# Reading a nanobody interface with a Rap1a domain protein

The target is a Rap1a immunity protein domain-containing protein from Sphingomonadales: MTFRKTGVAIATLAAASAALPAPAAASVRDDAQCLMVYSIALGQYEDEKDRDYSIATGLYALVGYFSGKLTSQLGVDSLRSVMTEELAAEVAEDYESIQTRCVAESEQMADAMIAAGEALSGK

The starting nanobody is: EVQLVESGGGLVQPGRSLTLSCAASGSTRDMYVNGWYRQAPGKQRELVAAVYSSSTKYADSVKGRFTISRDNAKNSIYLQMNSLRPEDTALYYCARFYIARIEYDYWGQGTQVTVSS

The site is mostly helical. It combines nonpolar target residues such as Ile55, Leu59, Leu62 and Val103 with acidic ones, including Glu107 on a helix and Asp52 in a loop.

Every structure and binding effect here is predicted by computation, with no experimental measurement behind it. Numbering is sequential along each chain and follows no antibody scheme. All mutations are in the nanobody's binding loops, CDR1 to CDR3, and each variant is compared with the parent sequence, the best design up to that point.

## I99S/I102H

What if two CDR3 isoleucines become serine and histidine?

Prediction: The variant is far less likely to bind, by the model. In the parent, Ile99 lies against target Ile55, Gly58, Leu59 and Leu62, and Ile102 against target Tyr38 and Ala41. The variant has no reliable placement, plausibly because polar side chains suit these surfaces poorly, though neither mutation can be blamed alone.

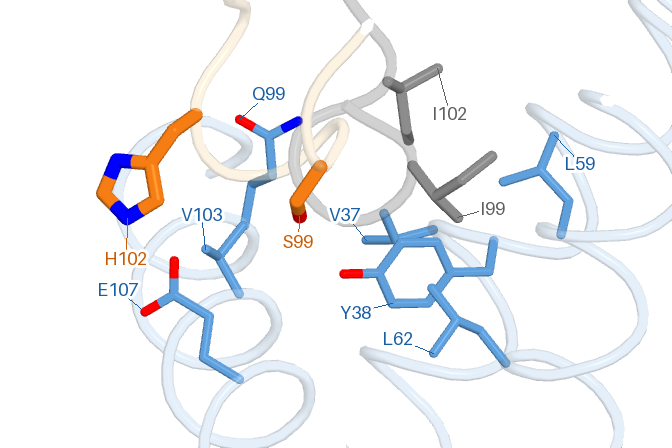
I99S/I102H overlaid on the parent pose near target Tyr38, Leu59 and Leu62, with old side chains gray, new ones orange and target residues blue. Throughout, dashed lines are the polar contacts of just the one model drawn; the text goes by what most predictions agree on, which may be fewer bonds.

## D30R

How does reversing a charge in CDR1 play out?

Prediction: The modelled interface improves. Asp30 only grazes target Ile114, whereas Arg30 forms a salt bridge with target Glu107, suggesting that positive charge suits this acidic patch. Elsewhere, binder Ser55 gains a hydrogen bond to target Thr57, and binder Lys57 trades contact with target Tyr53 for a bond to the target's Arg51 backbone. D30R is carried forward.

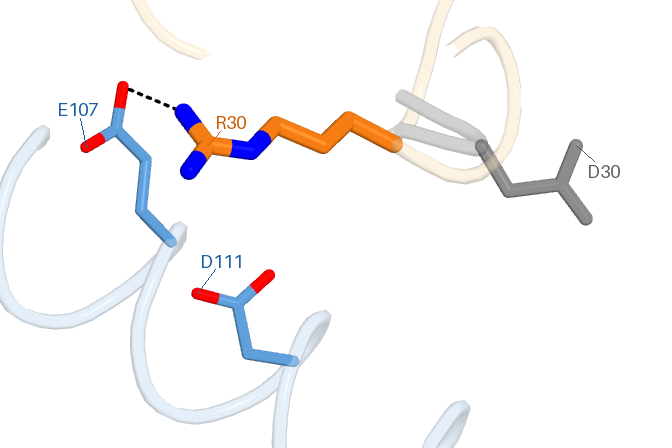
D30R beside target Glu107 and Asp111.

## Y98N

What happens when asparagine replaces this CDR3 tyrosine?

Prediction: The result is far inferior by the score. Tyr98 rests against target Glu107 and hydrogen-bonds to it. Asparagine may be too short to do either, and the variant's position on the target becomes uncertain.

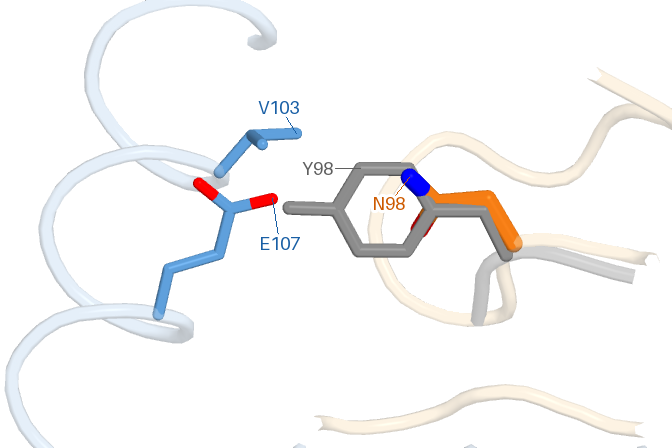
Y98N with target Val103 and Glu107.

## R101Y

What does an aromatic ring do at CDR3 position 101?

Prediction: The modelled interface deteriorates sharply. Arg101 touches target Val103 and bonds through its backbone to target Gln99. With tyrosine, no dependable pose emerges; the rigid ring may fit badly where a flexible chain lay.

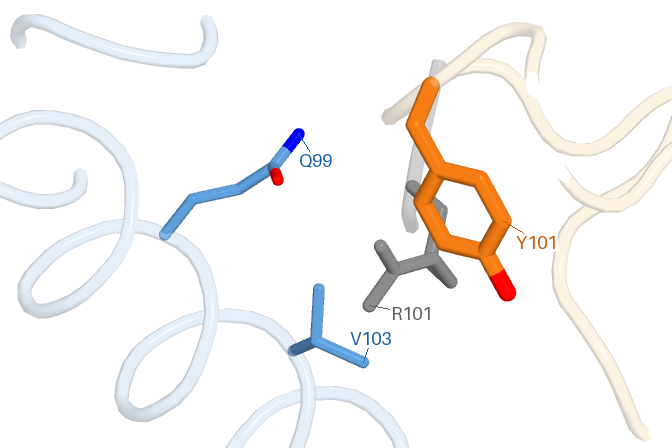
R101Y laid onto the parent pose near target Gln99 and Val103.

## A50N

What if a CDR2 alanine becomes asparagine?

Prediction: By the model, binding becomes more likely. Ala50 hardly reaches target Ser54, while Asn50 hydrogen-bonds to both target Asp52 and Ser54. An amide can donate and accept hydrogen bonds, which probably suits this polar spot. Binder Ser55 also gains a backbone bond to target Ser54, while losing its packing against target Thr57. A50N joins the parent sequence.

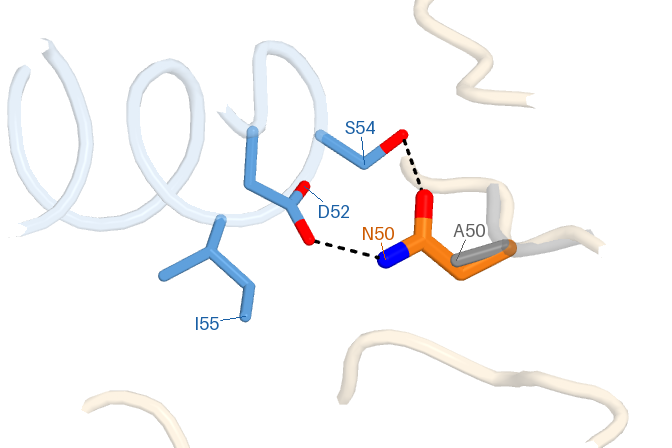
A50N among target Asp52, Ser54 and Ile55.

## T28M/K57E

How does methionine in CDR1 combine with glutamate in CDR2?

Prediction: The pair is inferior by the score. Position 28 makes no lasting contact either way. Lys57 engages target Arg51 and Asp52, whereas Glu57 touches target Arg51 and hydrogen-bonds to target Tyr53 and Ser54. However, binder Tyr52 and Ser55 lose contacts with target Ser54, which may outweigh the new bonds.

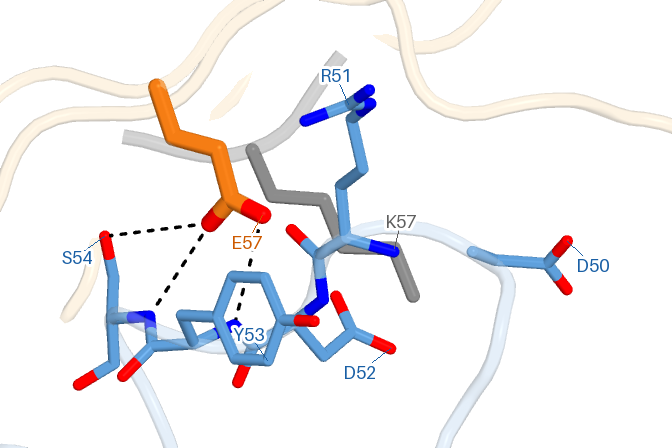
K57E along the target stretch from Asp50 to Ser54.

## V33M

What comes of a longer side chain at CDR1 position 33?

Prediction: Binding is much less likely, by the model. Val33 sits against target Ser54 and Ile55. The methionine variant cannot be placed confidently, suggesting there is room only for something compact.

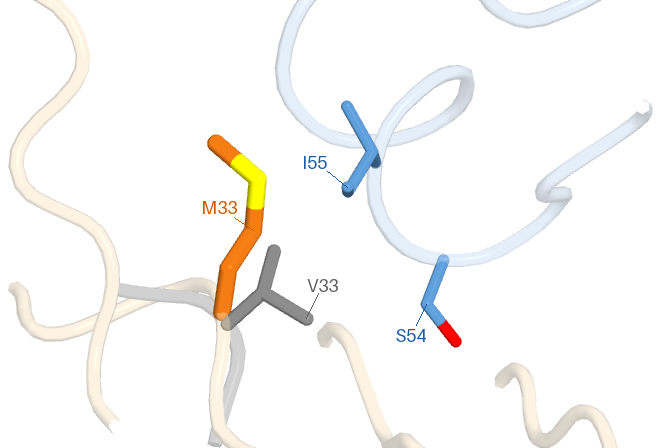
V33M superimposed on the parent pose by target Ser54 and Ile55.

## M31Y/I99M

What if CDR1 takes a tyrosine and CDR3 a methionine?

Prediction: The modelled interface deteriorates greatly. Tyr31 keeps the contacts of Met31 with target Leu62 and Ala110 and adds target Met109. Met99 retains target Gly58 but loses the isoleucine's contacts with target Leu59 and Leu62. That lost packing is a plausible cause, although the mutations are not tested separately.

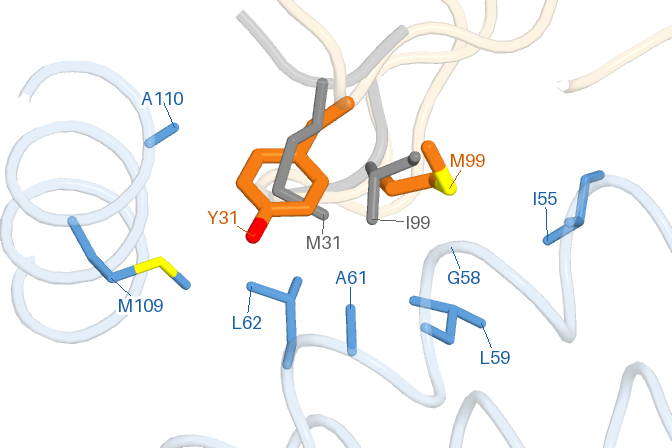
M31Y/I99M near target Gly58, Leu59, Leu62 and Met109.

## F97R

How does arginine fare in place of this CDR3 phenylalanine?

Prediction: By the score, it is far inferior. Phe97 nestles against target Tyr45 and Ile55, and the variant finds no convincing pose. Burying a charge against those side chains is probably costly.

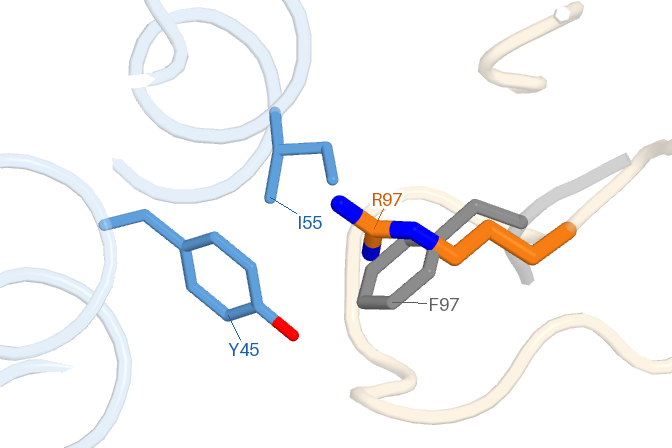
F97R overlaid on the parent pose beside target Tyr45 and Ile55.

## N50T

What does threonine do at CDR2 position 50?

Prediction: This variant is less likely to bind, by the model. Thr50 hydrogen-bonds to target Asp52 and Ser54 just as Asn50 does, so the contacts do not explain the drop.

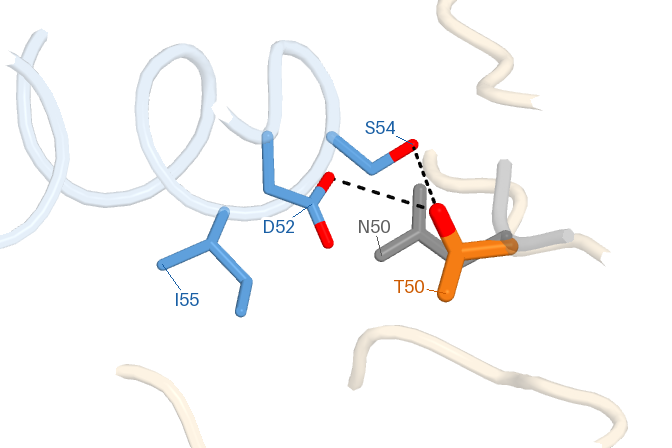
N50T with target Asp52, Ser54 and Ile55.

## Y98F/R101E

What follows when CDR3 loses a hydroxyl and reverses a charge?

Prediction: The modelled interface deteriorates severely, leaving no trustworthy pose. Phenylalanine lacks the hydroxyl that lets Tyr98 bond to target Glu107. Glutamate replaces Arg101, which contacts target Gln99 and Val103, and may be repelled by the acidic surface nearby. Either or both could be responsible.

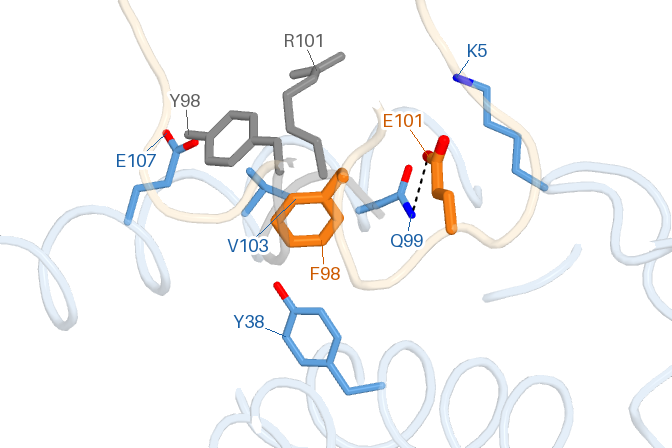
Y98F/R101E near target Gln99, Val103 and Glu107.

## F97L

What if CDR3 position 97 stays hydrophobic but becomes leucine?

Prediction: The model makes binding far less likely. The packing of Phe97 against target Tyr45 and Ile55 gives way to an uncertain pose. Since arginine also fares badly, the ring's size and flat shape may matter beyond hydrophobicity.

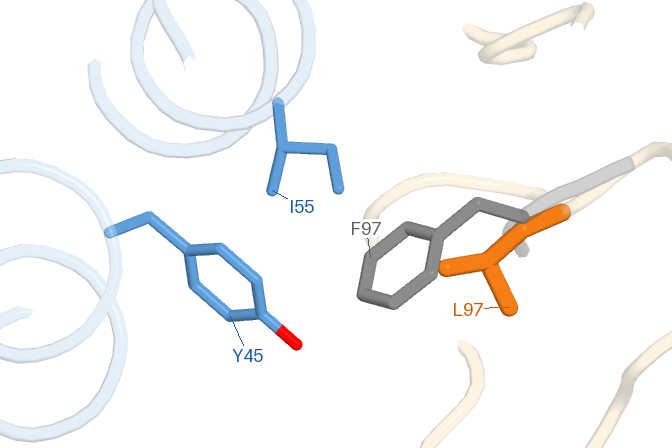
F97L laid onto the parent pose with target Tyr45 and Ile55.

## R101T

How does a small polar residue fare at CDR3 position 101?

Prediction: Threonine is greatly inferior by the score, and its complex is poorly defined. The bond from Arg101 to target Gln99 uses the backbone, yet both threonine and tyrosine do badly. Arginine's long reach across target Val103, its charge, or both may be what counts.

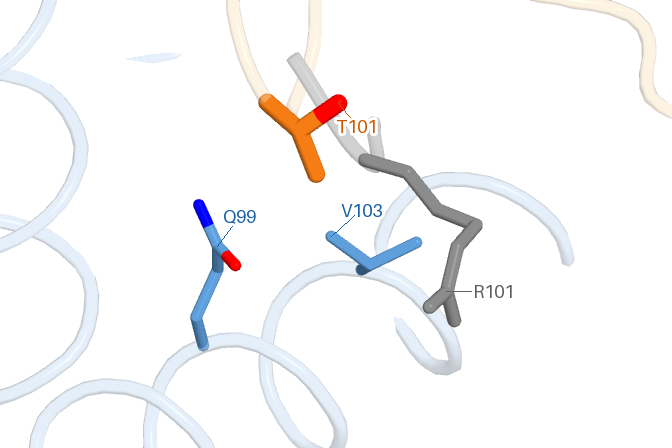
R101T beside target Gln99 and Val103.

## N50S

What happens with serine at CDR2 position 50?

Prediction: The modelled interface deteriorates. Ser50 keeps the asparagine's bonds to target Asp52 and Ser54 and adds a backbone bond to the latter, while binder Ser55 regains packing against target Thr57. These contacts leave the decline unexplained.

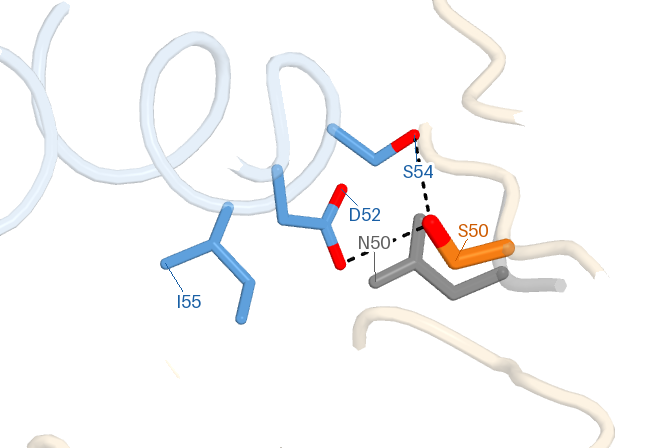
N50S among target Asp52, Ser54 and Ile55.

## F97L/I102W

What if one CDR3 side chain shrinks while another grows?

Prediction: The combination is much less likely to bind, by the model. The parent's Phe97 meets target Tyr45 and Ile55, and its Ile102 meets target Tyr38 and Ala41, but the variant has no settled pose. F97L is already damaging alone, so all we learn about tryptophan is that it brings no rescue.

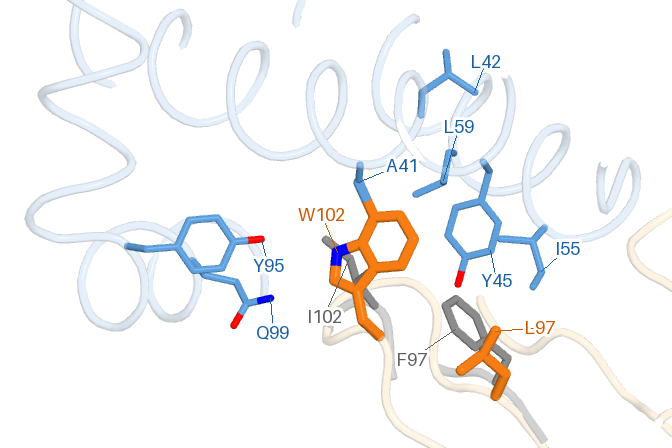
F97L/I102W near target Ala41, Tyr45 and Ile55.

## R30D/F97R

How does restoring aspartate in CDR1 combine with arginine in CDR3?

Prediction: By the score, the pair is far inferior. It removes both the arginine that pairs with target Glu107 and the ring that covers target Tyr45 and Ile55, and no reliable pose remains. F97R alone has a similarly large effect, which obscures the contribution of R30D.

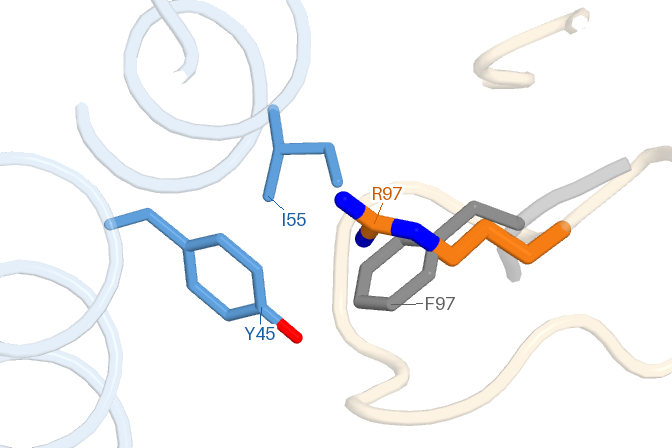
F97R superimposed on the parent pose near target Tyr45 and Ile55.

## I99V

What does trimming one carbon from CDR3 position 99 do?

Prediction: The variant is about level with its parent by the score. Val99 keeps target Gly58 and Leu59 but no longer reaches target Leu62, and binder Met31 loses target Ala110. A branched hydrophobic side chain seems to preserve the essential fit. The parent sequence keeps Ile99.

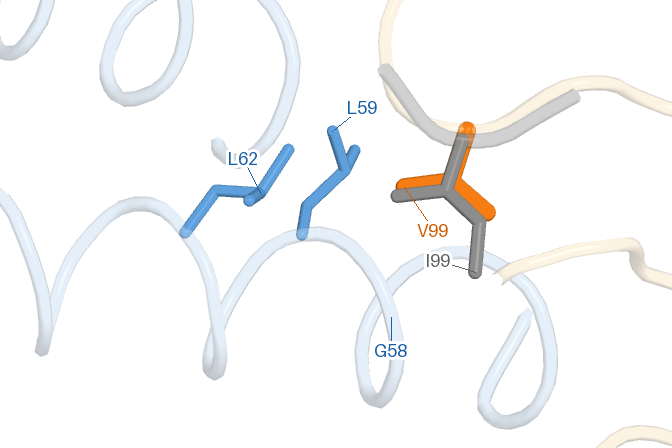
I99V with target Gly58, Leu59 and Leu62.

## K57N/A100I

What if CDR2 takes an asparagine and CDR3 an isoleucine?

Prediction: This variant is superior by the score. Ile100 keeps the alanine's backbone bond to target Tyr38 and contact with target Val103, and extends to target Leu62, Ser106 and Glu107, apparently filling spare room. Asn57 exchanges the lysine's bond to the target's Arg51 backbone for one to target Asp52. Binder Met31 loses contact with target Ala110. Either mutation could supply the gain, and both are carried forward.

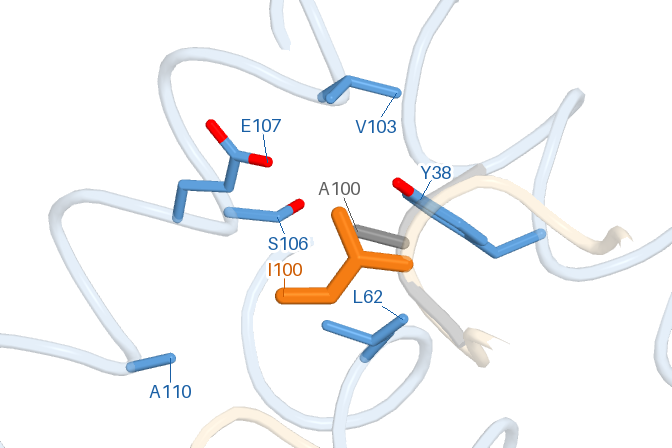
A100I among target Tyr38, Leu62, Val103, Ser106 and Glu107.

## Y52H

How does histidine compare with this CDR2 tyrosine?

Prediction: Binding becomes less likely, by the model. Tyr52 spans target Ser54, Thr57 and Gly58, while the smaller His52 misses the glycine. Binder Asn57 also loses its hydrogen bond to target Asp52. The broader ring probably covers this shallow helix surface better, and Tyr52 stays.

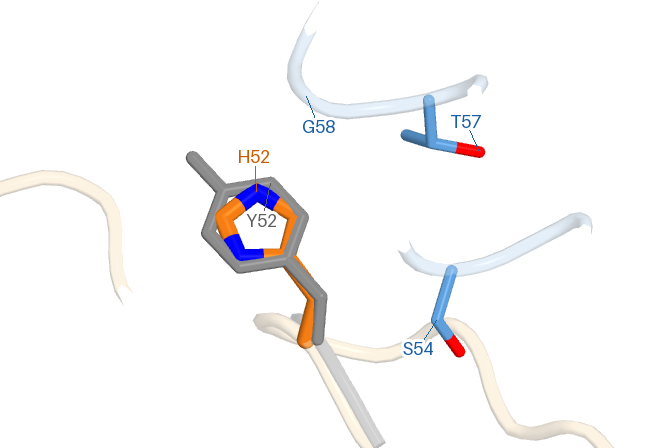
Y52H beside target Ser54, Thr57 and Gly58.

## The resulting sequence

The best design overall carries D30R/A50N/K57N/A100I and is far superior to the start by the score, with a confidently predicted interface.

Its sequence is: EVQLVESGGGLVQPGRSLTLSCAASGSTRRMYVNGWYRQAPGKQRELVANVYSSSTNYADSVKGRFTISRDNAKNSIYLQMNSLRPEDTALYYCARFYIIRIEYDYWGQGTQVTVSS

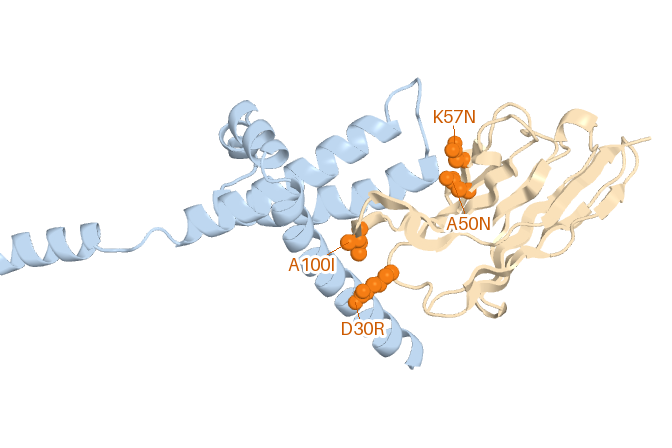
The whole final complex, with the target pale blue, the binder pale orange and side chains that differ from the start as orange spheres.

## What this target wants from a binder

The predictions favor a closely fitted, largely hydrophobic CDR3: Phe97 against target Ile55, isoleucine or valine at 99 against target Gly58 and Leu59, Ile100 between target Leu62 and Val103, and Ile102 against target Tyr38 and Ala41. They also favor keeping Tyr98, which bonds to target Glu107, and the long, positive Arg101.

Around that core, the model prefers complementary charge and hydrogen bonding. In CDR1, Arg30 pairs with target Glu107 and Asp111, Arg29 pairs with target Glu118, and Val33 provides a compact fit. In CDR2, Asn50, Ser55 and Asn57 bond to the target's polar stretch of Asp52, Ser54 and Thr57, while binder Tyr52 covers target Gly58.

The predictions argue against removing the rings at binder positions 97 and 98, replacing Arg101, lengthening Val33, shrinking Tyr52, or making 99 and 102 polar together. At position 50, they favor asparagine over serine and threonine, even though all three reach the same hydrogen-bond partners.